The surface this antibody Fv covers on 2-iminobutanoate/2-iminopropanoate deaminase combines helices, loops and a little strand, with exposed hydrophobic side chains lying among acidic ones.

Target sequence: MKKEIIHTPRAPKAIGPYSQAIKTSNLLFTSGQLPIDPVTGEVSGDISVQTRRVLENLTAILNAAGGSIDDVIKATVFITDLSNFGAMNSVYSSYFKTSPPARSTVEVSGLAKNALVEIEVVAQIGGEG

Starting design: VH: EVQLQQSGAELVKPGASVKLSCTASGFPSIYDVWHWVKQRPEQGLEWIGRIFPLFNNIKYDPKFQGKATITADTSSNSAYLQLSSLTSEDTAVYYCSRQRGNISLLYWGQGTLVTVSA VL: DIQMTQSPSSLSASLGGKVTITCKASQDINKYIAWYQHKPGKGPRLLIHYTSRLQPGIPSRFSGSGSGRDYSFSISNLEPEDIATYYCLQYKRLSTFGGGTKLEIK

In silico complex, binder last:
């Protein structure tokens, strides 16, 4: 099985020993996406704005792999304060409407760049799944 | 909107415990978070802690760890603050509040006076 | 634990004037600050959240600004009903009130 490295300038560049995503067969595995603006490199806004930025970054990576947000089969949400869950979930729901992926949500003590939320996904892209 | 009704004033002896209640009515959300706030006479507001019932996720300010116990009962749309080993330092008005979404403590109760007196 | 230093602890101002209250956080709170008005015998009232977002029904003479660790709250065109104690609250991680500012009009 060959691993294919996925990269796009429309998502935050990798700044360490990781790829934005890896594709093997018809499965795509993304790195955890922070709410970094890929143009400015900054994190800004409240939990709703940050969640939207994360999901847009994931969408860009999925598009670079030939898929879309609808191809996601598993999402893992890392949030620094579960009291923000309702606001995060409201934005999240607008991206995952009729056939939402499996999901885990966990509270963590902190995220890079003082972020409030980080999401990683697994998607099925291409082929007959 | 949400209305919060707190239990009545308490007069208690040092060393005892007391349990305060707060009940929500109107249109509460399952995503609302309960908070408790203390105000001593002629002093400022102090955040005690919170409970997010959906996850049973409970957090306290470190100085209230061991003093306060926060619980909630979803079926009665109520939250509770238990204060243990009461001293004169615990004489205060205690407020409950609900946080909704990405808005800070939005809805507030009327406050409950607790007086600890020998 | 995030500390909030609110200044001044009290102030007095004239009707129609303007006052400014500041809060400094011990660490970056990413604009997660709210401002409350508290009058005796009532529960606190939320005026502003997320630095500058006015709650519905709050007059535009109330305003907030800031970023990072440094935040300000202002009341312009002071009215007698503005006599109260005002508090900042950080709600980025847990919650912490500032020490409060008692506003008198005279």
């Amino acid at each position: 099985m060959k691993k294919e490295i996925i990269h796009t300038p429309r998502a935050p560049k990798a700044i360490g020993p990781y790829s934005q995503a890896i594709k093997t067969s018809n499965l795509l595995f993304t790195s955890g996406q922070l709410p970094i603006d890929p143009v400015t490199g900054e994190v800004s806004g409240d939990i709703s704005v940050q969640t939207r930025r994360v999901l847009e970054n994931l969408t860009a990576i999925l598009n670079a792999a030939g898929g879309s947000i609808d191809d996601v089969i598993k999402a893992t949400v890392f949030i620094t304060d579960l009291s923000n869950f309702g606001a995060m979930n409201s934005v999240y729901s607008s991206y995952f409407k009729t056939s939402p992926p499996a999901r885990s949500t966990v509270e963590v003590s902190g995220l890079a760049k003082n972020a409030l939320v980080e999401i990683e996904v697994v998607a099925q892209i291409g082929g007959e799944g | 909107e949400v209305q919060l009704q707190q239990s009545g004033a308490e007069l208690v002896k040092p060393g005892a415990s007391v349990k305060l209640s707060c009940t929500a009515s109107g249109f509460p959300s399952i995503y609302d978070v309960w908070h408790w706030v203390k105000q001593r006479p002629e002093q400022g507001l102090e955040w005690i802690g919170r409970i997010f019932p959906l996850f049973n996720n409970i957090k306290y300010d470190p100085k209230f760890q061991g003093k306060a116990t926060i619980t909630a009962d979803t079926s009665s749309n109520s939250a509770y603050l238990q204060l243990s080993s009461l001293t004169s330092e615990d004489t205060a008005v205690y407020y409950c509040s609900r946080q909704r979404g990405n808005i800070s403590l939005l809805y507030w109760g009327q406050g409950t006076l607790v007086t600890v007196s020998a | 634990d995030i500390q909030m230093t609110q200044s001044p602890s009290s102030l007095s101002a004239s009707l129609g004037g303007k006052v400014t209250i500041t809060c400094k956080a011990s660490q970056d709170i990413n604009k997660y600050i709210a401002w409350y008005q508290h009058k005796p015998g009532k529960g606190p009232r939320l005026l502003i959240h997320y630095t500058s977002r006015l709650q519905p029904g709050i007059p535009s003479r109330f305003s907030g600004s800031g970023s990072g660790r440094d935040y300000s709250f202002s009341i312009s065109n002071l009215e007698p009903e503005d006599i109260a104690t005002y508090y900042c609250l950080q709600y980025k991680r847990l919650s912490t009130f500032g020490g409060g500012t008692k506003l008198e009009i005279k």

Every structure and every verdict on binding here comes from computation, with nothing measured. Numbering is sequential along each chain. Binder residues carry VH or VL, and unprefixed residues belong to the target. Each trial edits the incumbent, the best design so far.

## Trial 1: VH 59, VL 30

Problem: VH Lys59 forms a salt bridge with Glu107, and VL Asn30 hydrogen-bonds to the Gly45 backbone. What would you expect from VH K59R with VL N30E?

Solution: Expect far weaker binding. The model cannot place the variant reliably. Glutamate may be unwelcome near this acidic loop, but either edit could be responsible.

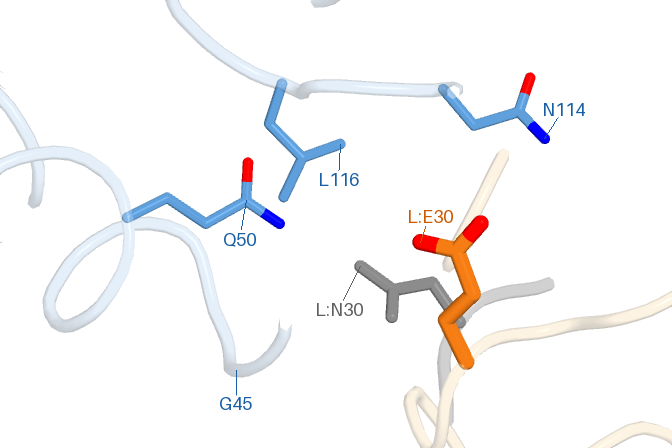
VL N30E near Gly45 and Asn114, with the old side chain gray, the new one orange and target residues blue. The close-ups each come from a single predicted structure, whose polar contacts are dashed; only those that persist from model to model count as bonds in the text.

## Trial 2: VH 31 and 57

Problem: VH Tyr31 rests against Phe85 and Gly86 and hydrogen-bonds to Asn89, while VH Asn57 touches Leu82. Is VH Y31R/N57L predicted to improve on the incumbent?

Solution: No, it is a step backward. VH Leu57 still meets Leu82, but VH Arg31 finds no lasting partner. Other VH contacts with Ser83, Phe85 and Glu107 disappear, although VL Asp28 gains Asn114. Losing the aromatic ring is a plausible cause.

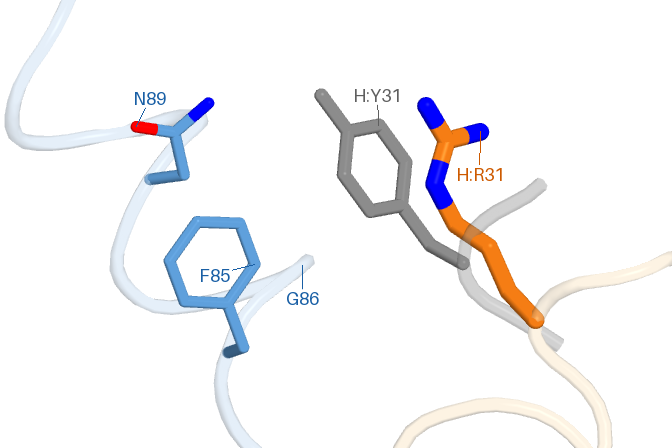
VH Y31R beside Phe85, Gly86 and Asn89.

## Trial 3: VL 53

Problem: VL Arg53 forms a salt bridge with Asp46. Is it true that VL R53N binds more poorly?

Solution: Yes, predicted binding is weaker. The shorter, neutral asparagine makes no stable contact, and in this design apparently nothing makes up for the lost bridge.

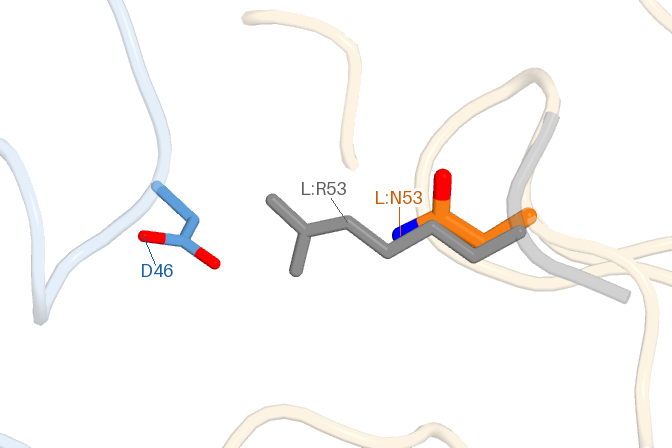
VL R53N beside Asp46.

## Trial 4: VH 102

Problem: VH Asn102, in CDR-H3, hydrogen-bonds to Asp46 and Ser48. Would VH N102R make binding worse or better?

Solution: Far worse, in the prediction, and no convincing complex emerges. Despite the nearby acid, arginine is probably too long for this spot.

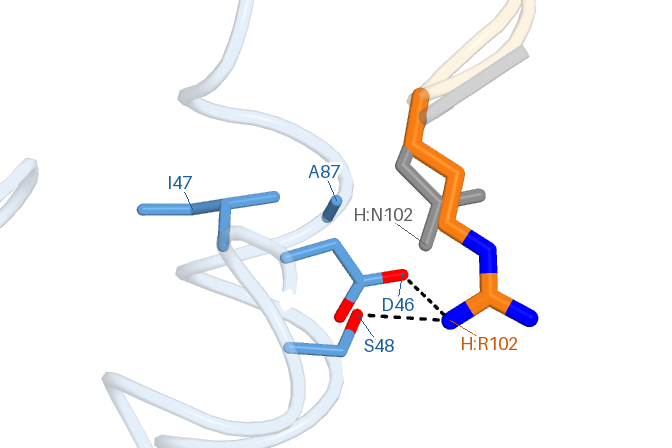
VH N102R among Asp46, Ile47, Ser48 and Ala87.

## Trial 5: VH 54, 59 and 102

Problem: VH Leu54 touches Phe85, VH Lys59 pairs with Glu107, and VH Asn102 bonds to Asp46 and Ser48. How would you summarise the effect of VH L54R/K59D/N102T?

Solution: Greatly reduced predicted binding, with no dependable docking. Charge against a phenyl ring and acid facing acid both look unfavorable, though neither is tested alone here.

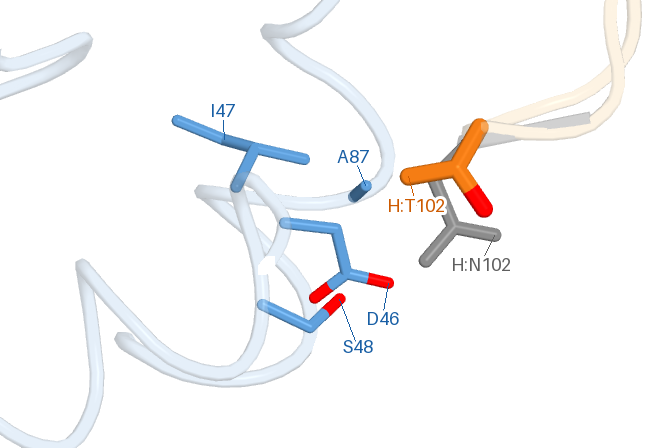
VH N102T near Asp46 and Ser48, with the variant overlaid on the incumbent's pose.

## Trial 6: VH 52 and 102, VL 32

Problem: VH Phe52 covers Leu82, Ser83 and Phe85, and VH Asn102 bonds to Asp46 and Ser48. VL Tyr32 contacts Asp46, Leu116 and the Ile47 backbone. Does VH F52L/N102D with VL Y32Q compromise binding?

Solution: No, it roughly matches the incumbent in the model. VH Leu52 keeps only Leu82, and VL Gln32 grazes Leu116. VH Asp102 sits near the like-charged Asp46 but rests on Ile47 and Ala87. That packing, plus a new hydrogen bond from VH Gln99 to the Ser83 backbone, may offset the losses. The incumbent stays.

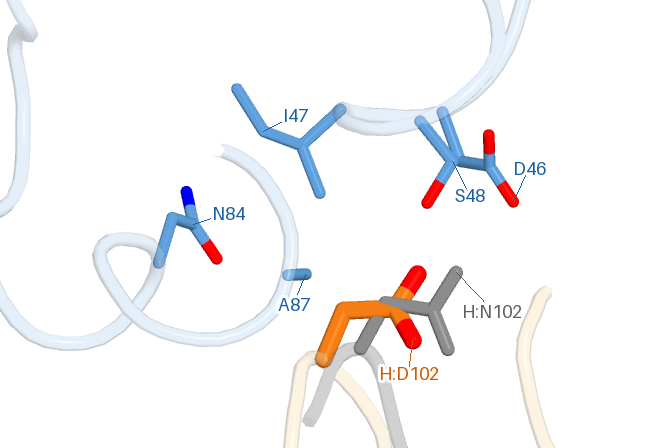
VH N102D near Asp46, Ile47 and Ala87.

## Trial 7: VH 52, VL 94

Problem: VH Phe52 lies against Leu82, Ser83 and Phe85, while VL Leu94 brushes Asp81. What would you expect from VH F52Y with VL L94I?

Solution: Expect weaker binding. Both replacements keep the same partners, while VL Asn30 loses its bond to Gly45. The contacts offer no clear explanation.

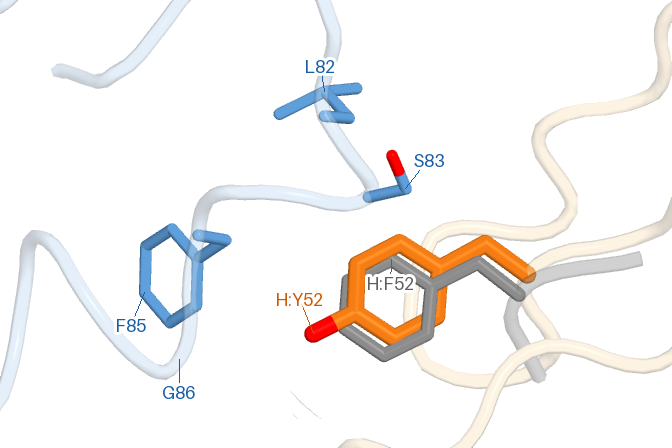
VH F52Y against Leu82, Ser83 and Phe85.

## Trial 8: VL 32, 50 and 92

Problem: VL Tyr32 touches Asp46 and Leu116 and bonds to the Ile47 backbone. VL Tyr50 lies on Gly45 and Asp46, with backbone hydrogen bonding. VL Lys92 bonds to Asn114 and touches Leu116. Is VL Y32H/Y50F/K92R predicted to be an improvement?

Solution: Yes, and it becomes the incumbent. VL Arg92 adds a bond to the Asn114 backbone, VL Phe50 keeps the packing, and VL His32 makes only glancing contact. VH Gln99 gains the Ser83 backbone, while VH Arg50 loses Glu107 and VL Asn30 its Gly45 bond. Arginine's extra hydrogen-bond donors may help, but the credit belongs to the set.

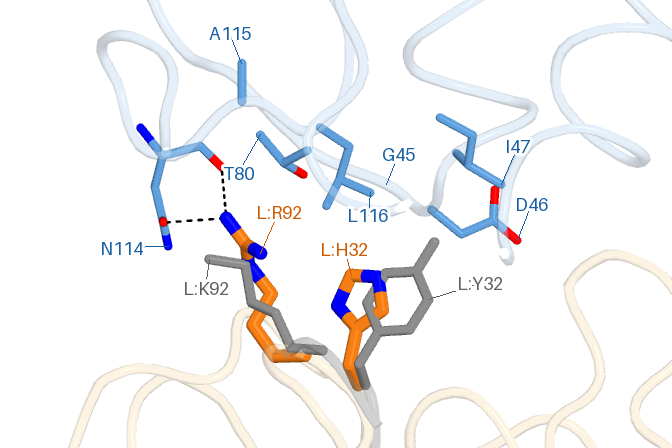
VL K92R and VL Y32H near Asp46, Asn114 and Leu116.

## Trial 9: VH 50 and 52

Problem: In CDR-H2, VH Arg50 now forms a salt bridge with Asp81 and touches Ser83, while VH Phe52 meets Leu82 and Phe85. Is it true, as a colleague might think, that VH R50N/F52L binds more poorly?

Solution: No, it is predicted to bind more strongly, and both edits carry forward. VH Asn50 just brushes Ser83, and VH Leu52 touches only Leu82. Lost contacts cannot explain the gain, though smaller side chains may let the loop settle more comfortably.

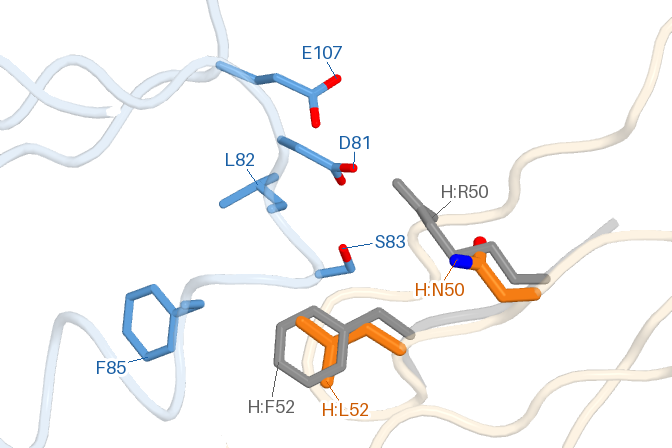
VH R50N/F52L near Asp81, Leu82, Ser83 and Phe85.

## Trial 10: VH 54

Problem: VH Leu54 leans on Phe85. Would VH L54D make binding worse or better?

Solution: Worse, by the model's estimate. Aspartate holds no consistent contact, probably because a short, charged group prefers water to a phenyl ring.

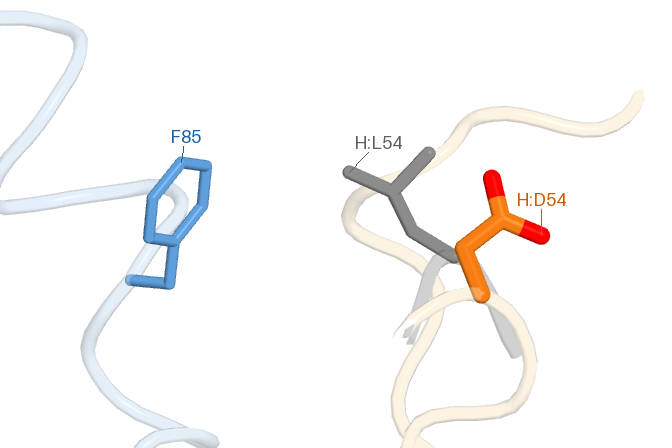
VH L54D beside Phe85.

## Trial 11: VH 31, 50 and 55

Problem: VH Tyr31 engages Phe85, Gly86 and Asn89, VH Asn50 grazes Ser83, and VH Phe55 covers Leu82 and Phe85. What, in short, follows from VH Y31R/N50L/F55G?

Solution: Sharply reduced predicted binding, and no trustworthy arrangement of the complex. Removing both rings probably strips much of the cover from Phe85.

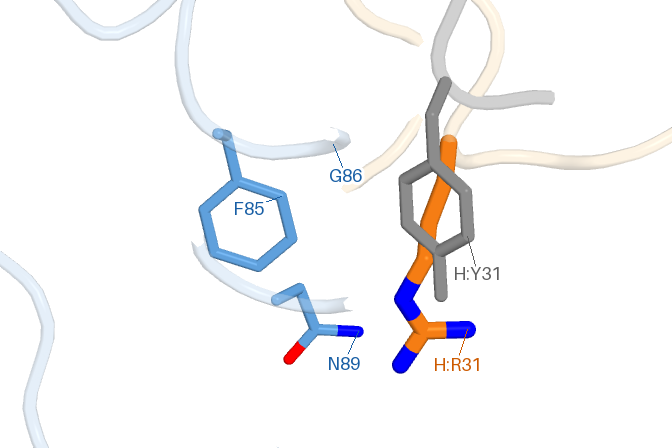
VH Y31R near Phe85, Gly86 and Asn89.

## Trial 12: VH 57 and 102, VL 92

Problem: VH Asn57 touches Leu82, VH Asn102 bonds to Asp46 and Ser48, and VL Arg92 holds the Asn114 backbone and Leu116. Does VH N57I/N102S with VL R92K compromise binding?

Solution: Yes, severely, according to the prediction. VH Ile57 keeps Leu82, but VH Phe55 loses it. VH Ser102 only skims the target, and VL Lys92 retains Asn114 and Leu116 without the backbone bond. The missing hydrogen bonds plausibly add up.

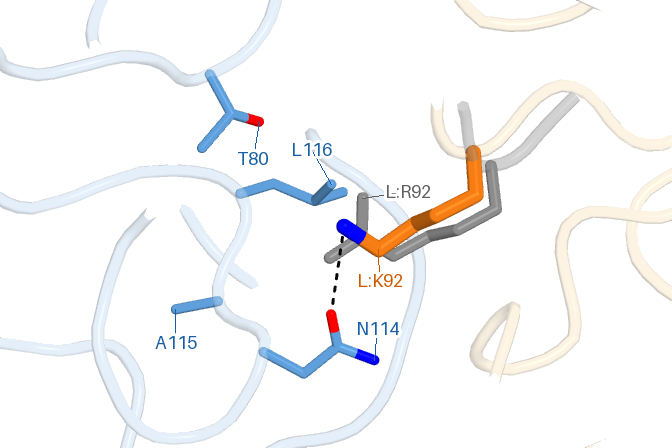
VL R92K beside Asn114 and Leu116.

## Trial 13: VH 52, VL 92

Problem: VH Leu52 touches Leu82, while VL Arg92 bonds to the Asn114 backbone and lies along Leu116. What would you expect from VH L52W with VL R92Y?

Solution: Expect much weaker binding. The model settles on no clear binding mode. Tryptophan may crowd the helix, and tyrosine may fail to replace arginine's hydrogen bonding.

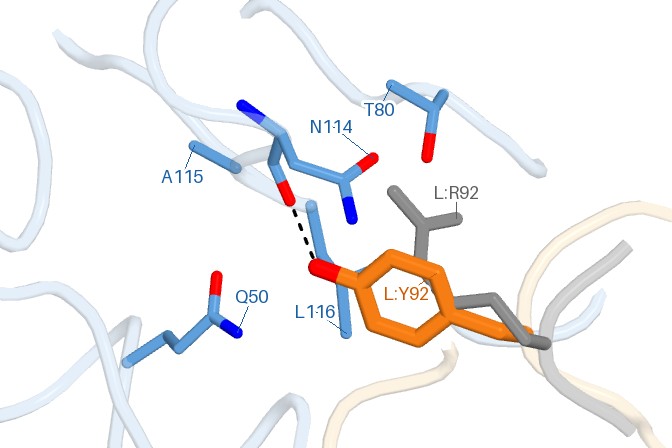
VL R92Y near Asn114 and Leu116.

## Trial 14: VL 50

Problem: VL Phe50, in CDR-L2, lies over Gly45 and Asp46. Is VL F50A predicted to beat the incumbent?

Solution: No, it is a large step backward. Alanine loses hold of the loop, and the salt bridge from VL Arg53 to Asp46 goes too. The ring likely both covers the backbone that glycine leaves exposed and steadies neighboring contacts.

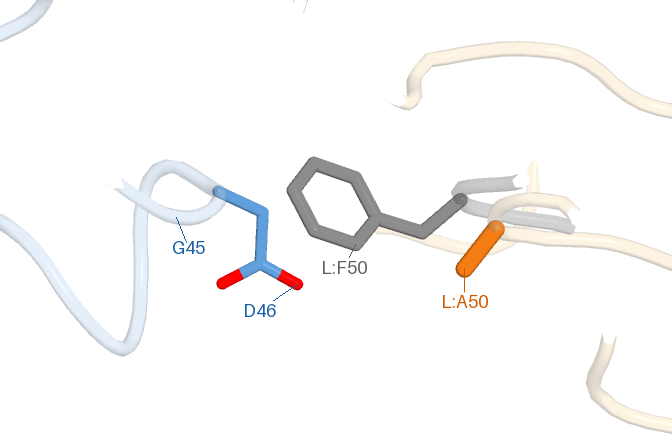
VL F50A beside Gly45 and Asp46.

## Trial 15: VL 53

Problem: VL Arg53 still pairs with Asp46. Is it true that VL R53Q binds more poorly?

Solution: No, predicted binding is comparable, and the incumbent stays. Glutamine has no regular partner, and VH Asn102 loses its Ser48 bond. The contacts do not explain why asparagine fares worse in trial 3. The bridge's value may depend on the surrounding design.

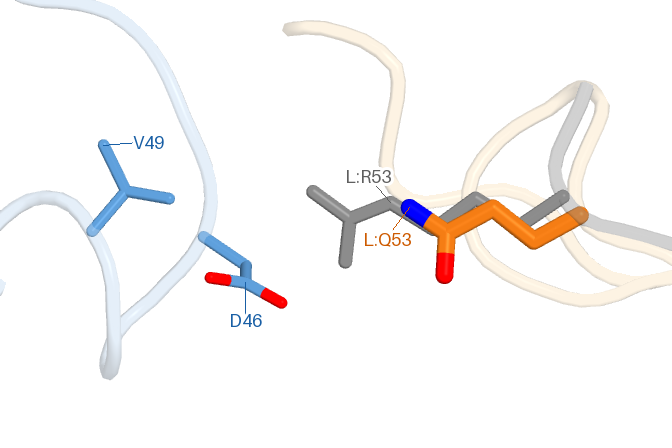
VL R53Q near Asp46 and Val49.

## Trial 16: VL 30

Problem: VL Asn30, in CDR-L1, now lightly touches Val43, Ser44, Gly45 and Gln50. Would VL N30Y make binding worse or better?

Solution: Better, as computed, and the edit is kept. VL Tyr30 presses against Asn114 and hydrogen-bonds to it. Its longer reach and polar tip probably turn a loose position into a useful one.

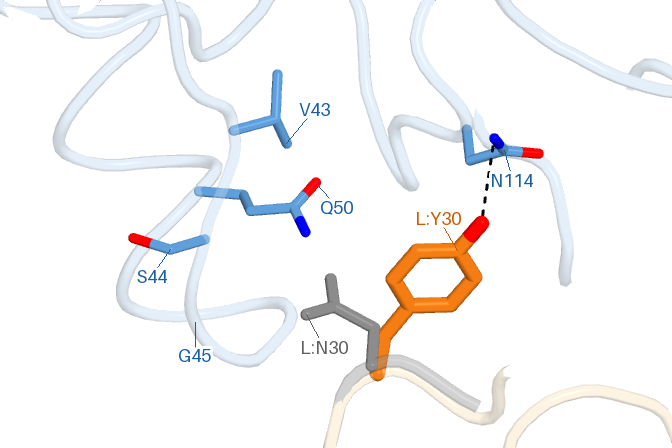
VL N30Y with Val43, Ser44, Gly45, Gln50 and Asn114.

## Trial 17: VH 101, VL 50 and 92

Problem: VH Gly101 grazes Ala87, VL Phe50 covers Gly45 and Asp46, and VL Arg92 holds Asn114 and Leu116. How would you sum up VH G101Y with VL F50H/R92E?

Solution: Greatly reduced binding is predicted. VH Tyr101 gains packing against Gly86 and Ala87, and VL His50 stays on the loop, but VL Glu92 scarcely reaches Asn114 or Leu116. The charge reversal is a reasonable suspect, though it is not isolated.

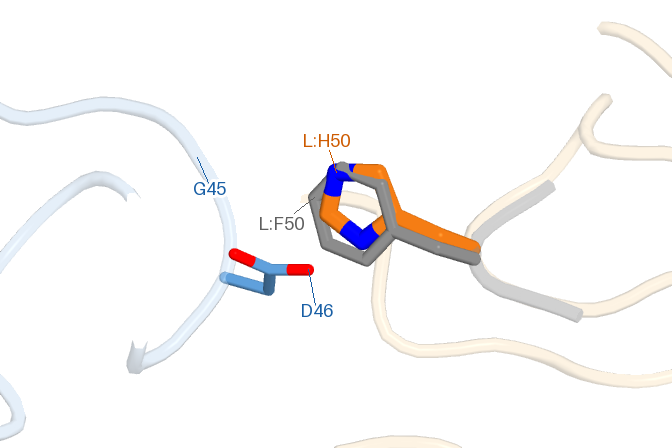
VL F50H beside Gly45 and Asp46.

## What this target wants

The best design comes from trial 16. It carries VH R50N/F52L and VL N30Y/Y32H/Y50F/K92R, has a confidently modelled interface, and is predicted to bind far better than the start.

Final design: VH: EVQLQQSGAELVKPGASVKLSCTASGFPSIYDVWHWVKQRPEQGLEWIGNILPLFNNIKYDPKFQGKATITADTSSNSAYLQLSSLTSEDTAVYYCSRQRGNISLLYWGQGTLVTVSA VL: DIQMTQSPSSLSASLGGKVTITCKASQDIYKHIAWYQHKPGKGPRLLIHFTSRLQPGIPSRFSGSGSGRDYSFSISNLEPEDIATYYCLQYRRLSTFGGGTKLEIK

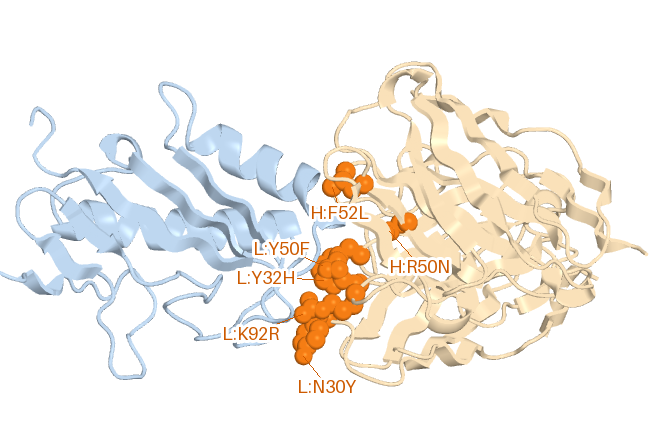
The whole final complex, with the target pale blue, the binder pale orange and side chains that differ from the start as orange spheres.

The predictions favor aromatic and aliphatic cover over the target's Leu82 and Phe85, supplied by VH Tyr31, VH Leu52, VH Leu54 and VH Phe55. Smaller residues at VH 50 and 52 do well as a pair, and the positive VH Lys59 serves both Asp81 and Glu107 in the final model.

Around Gly45 and Asp46, they favor a ring at VL 50 and a compact polar residue such as asparagine at VH 102. VL Arg53 adds a salt bridge, although glutamine does about as well in a later design. At Asn114 and Leu116, they favor long side chains that both pack and hydrogen-bond, namely VL Tyr30 and VL Arg92.

Single edits argue against aspartate at VH 54, arginine at VH 102, alanine at VL 50 and asparagine at VL 53. Less certainly, combined edits argue against stripping the rings from VH 31 and 55, enlarging VH 52, or replacing VH Lys59 or VL Arg92. Although the surface is acidic, the predictions reward fit more consistently than added positive charge.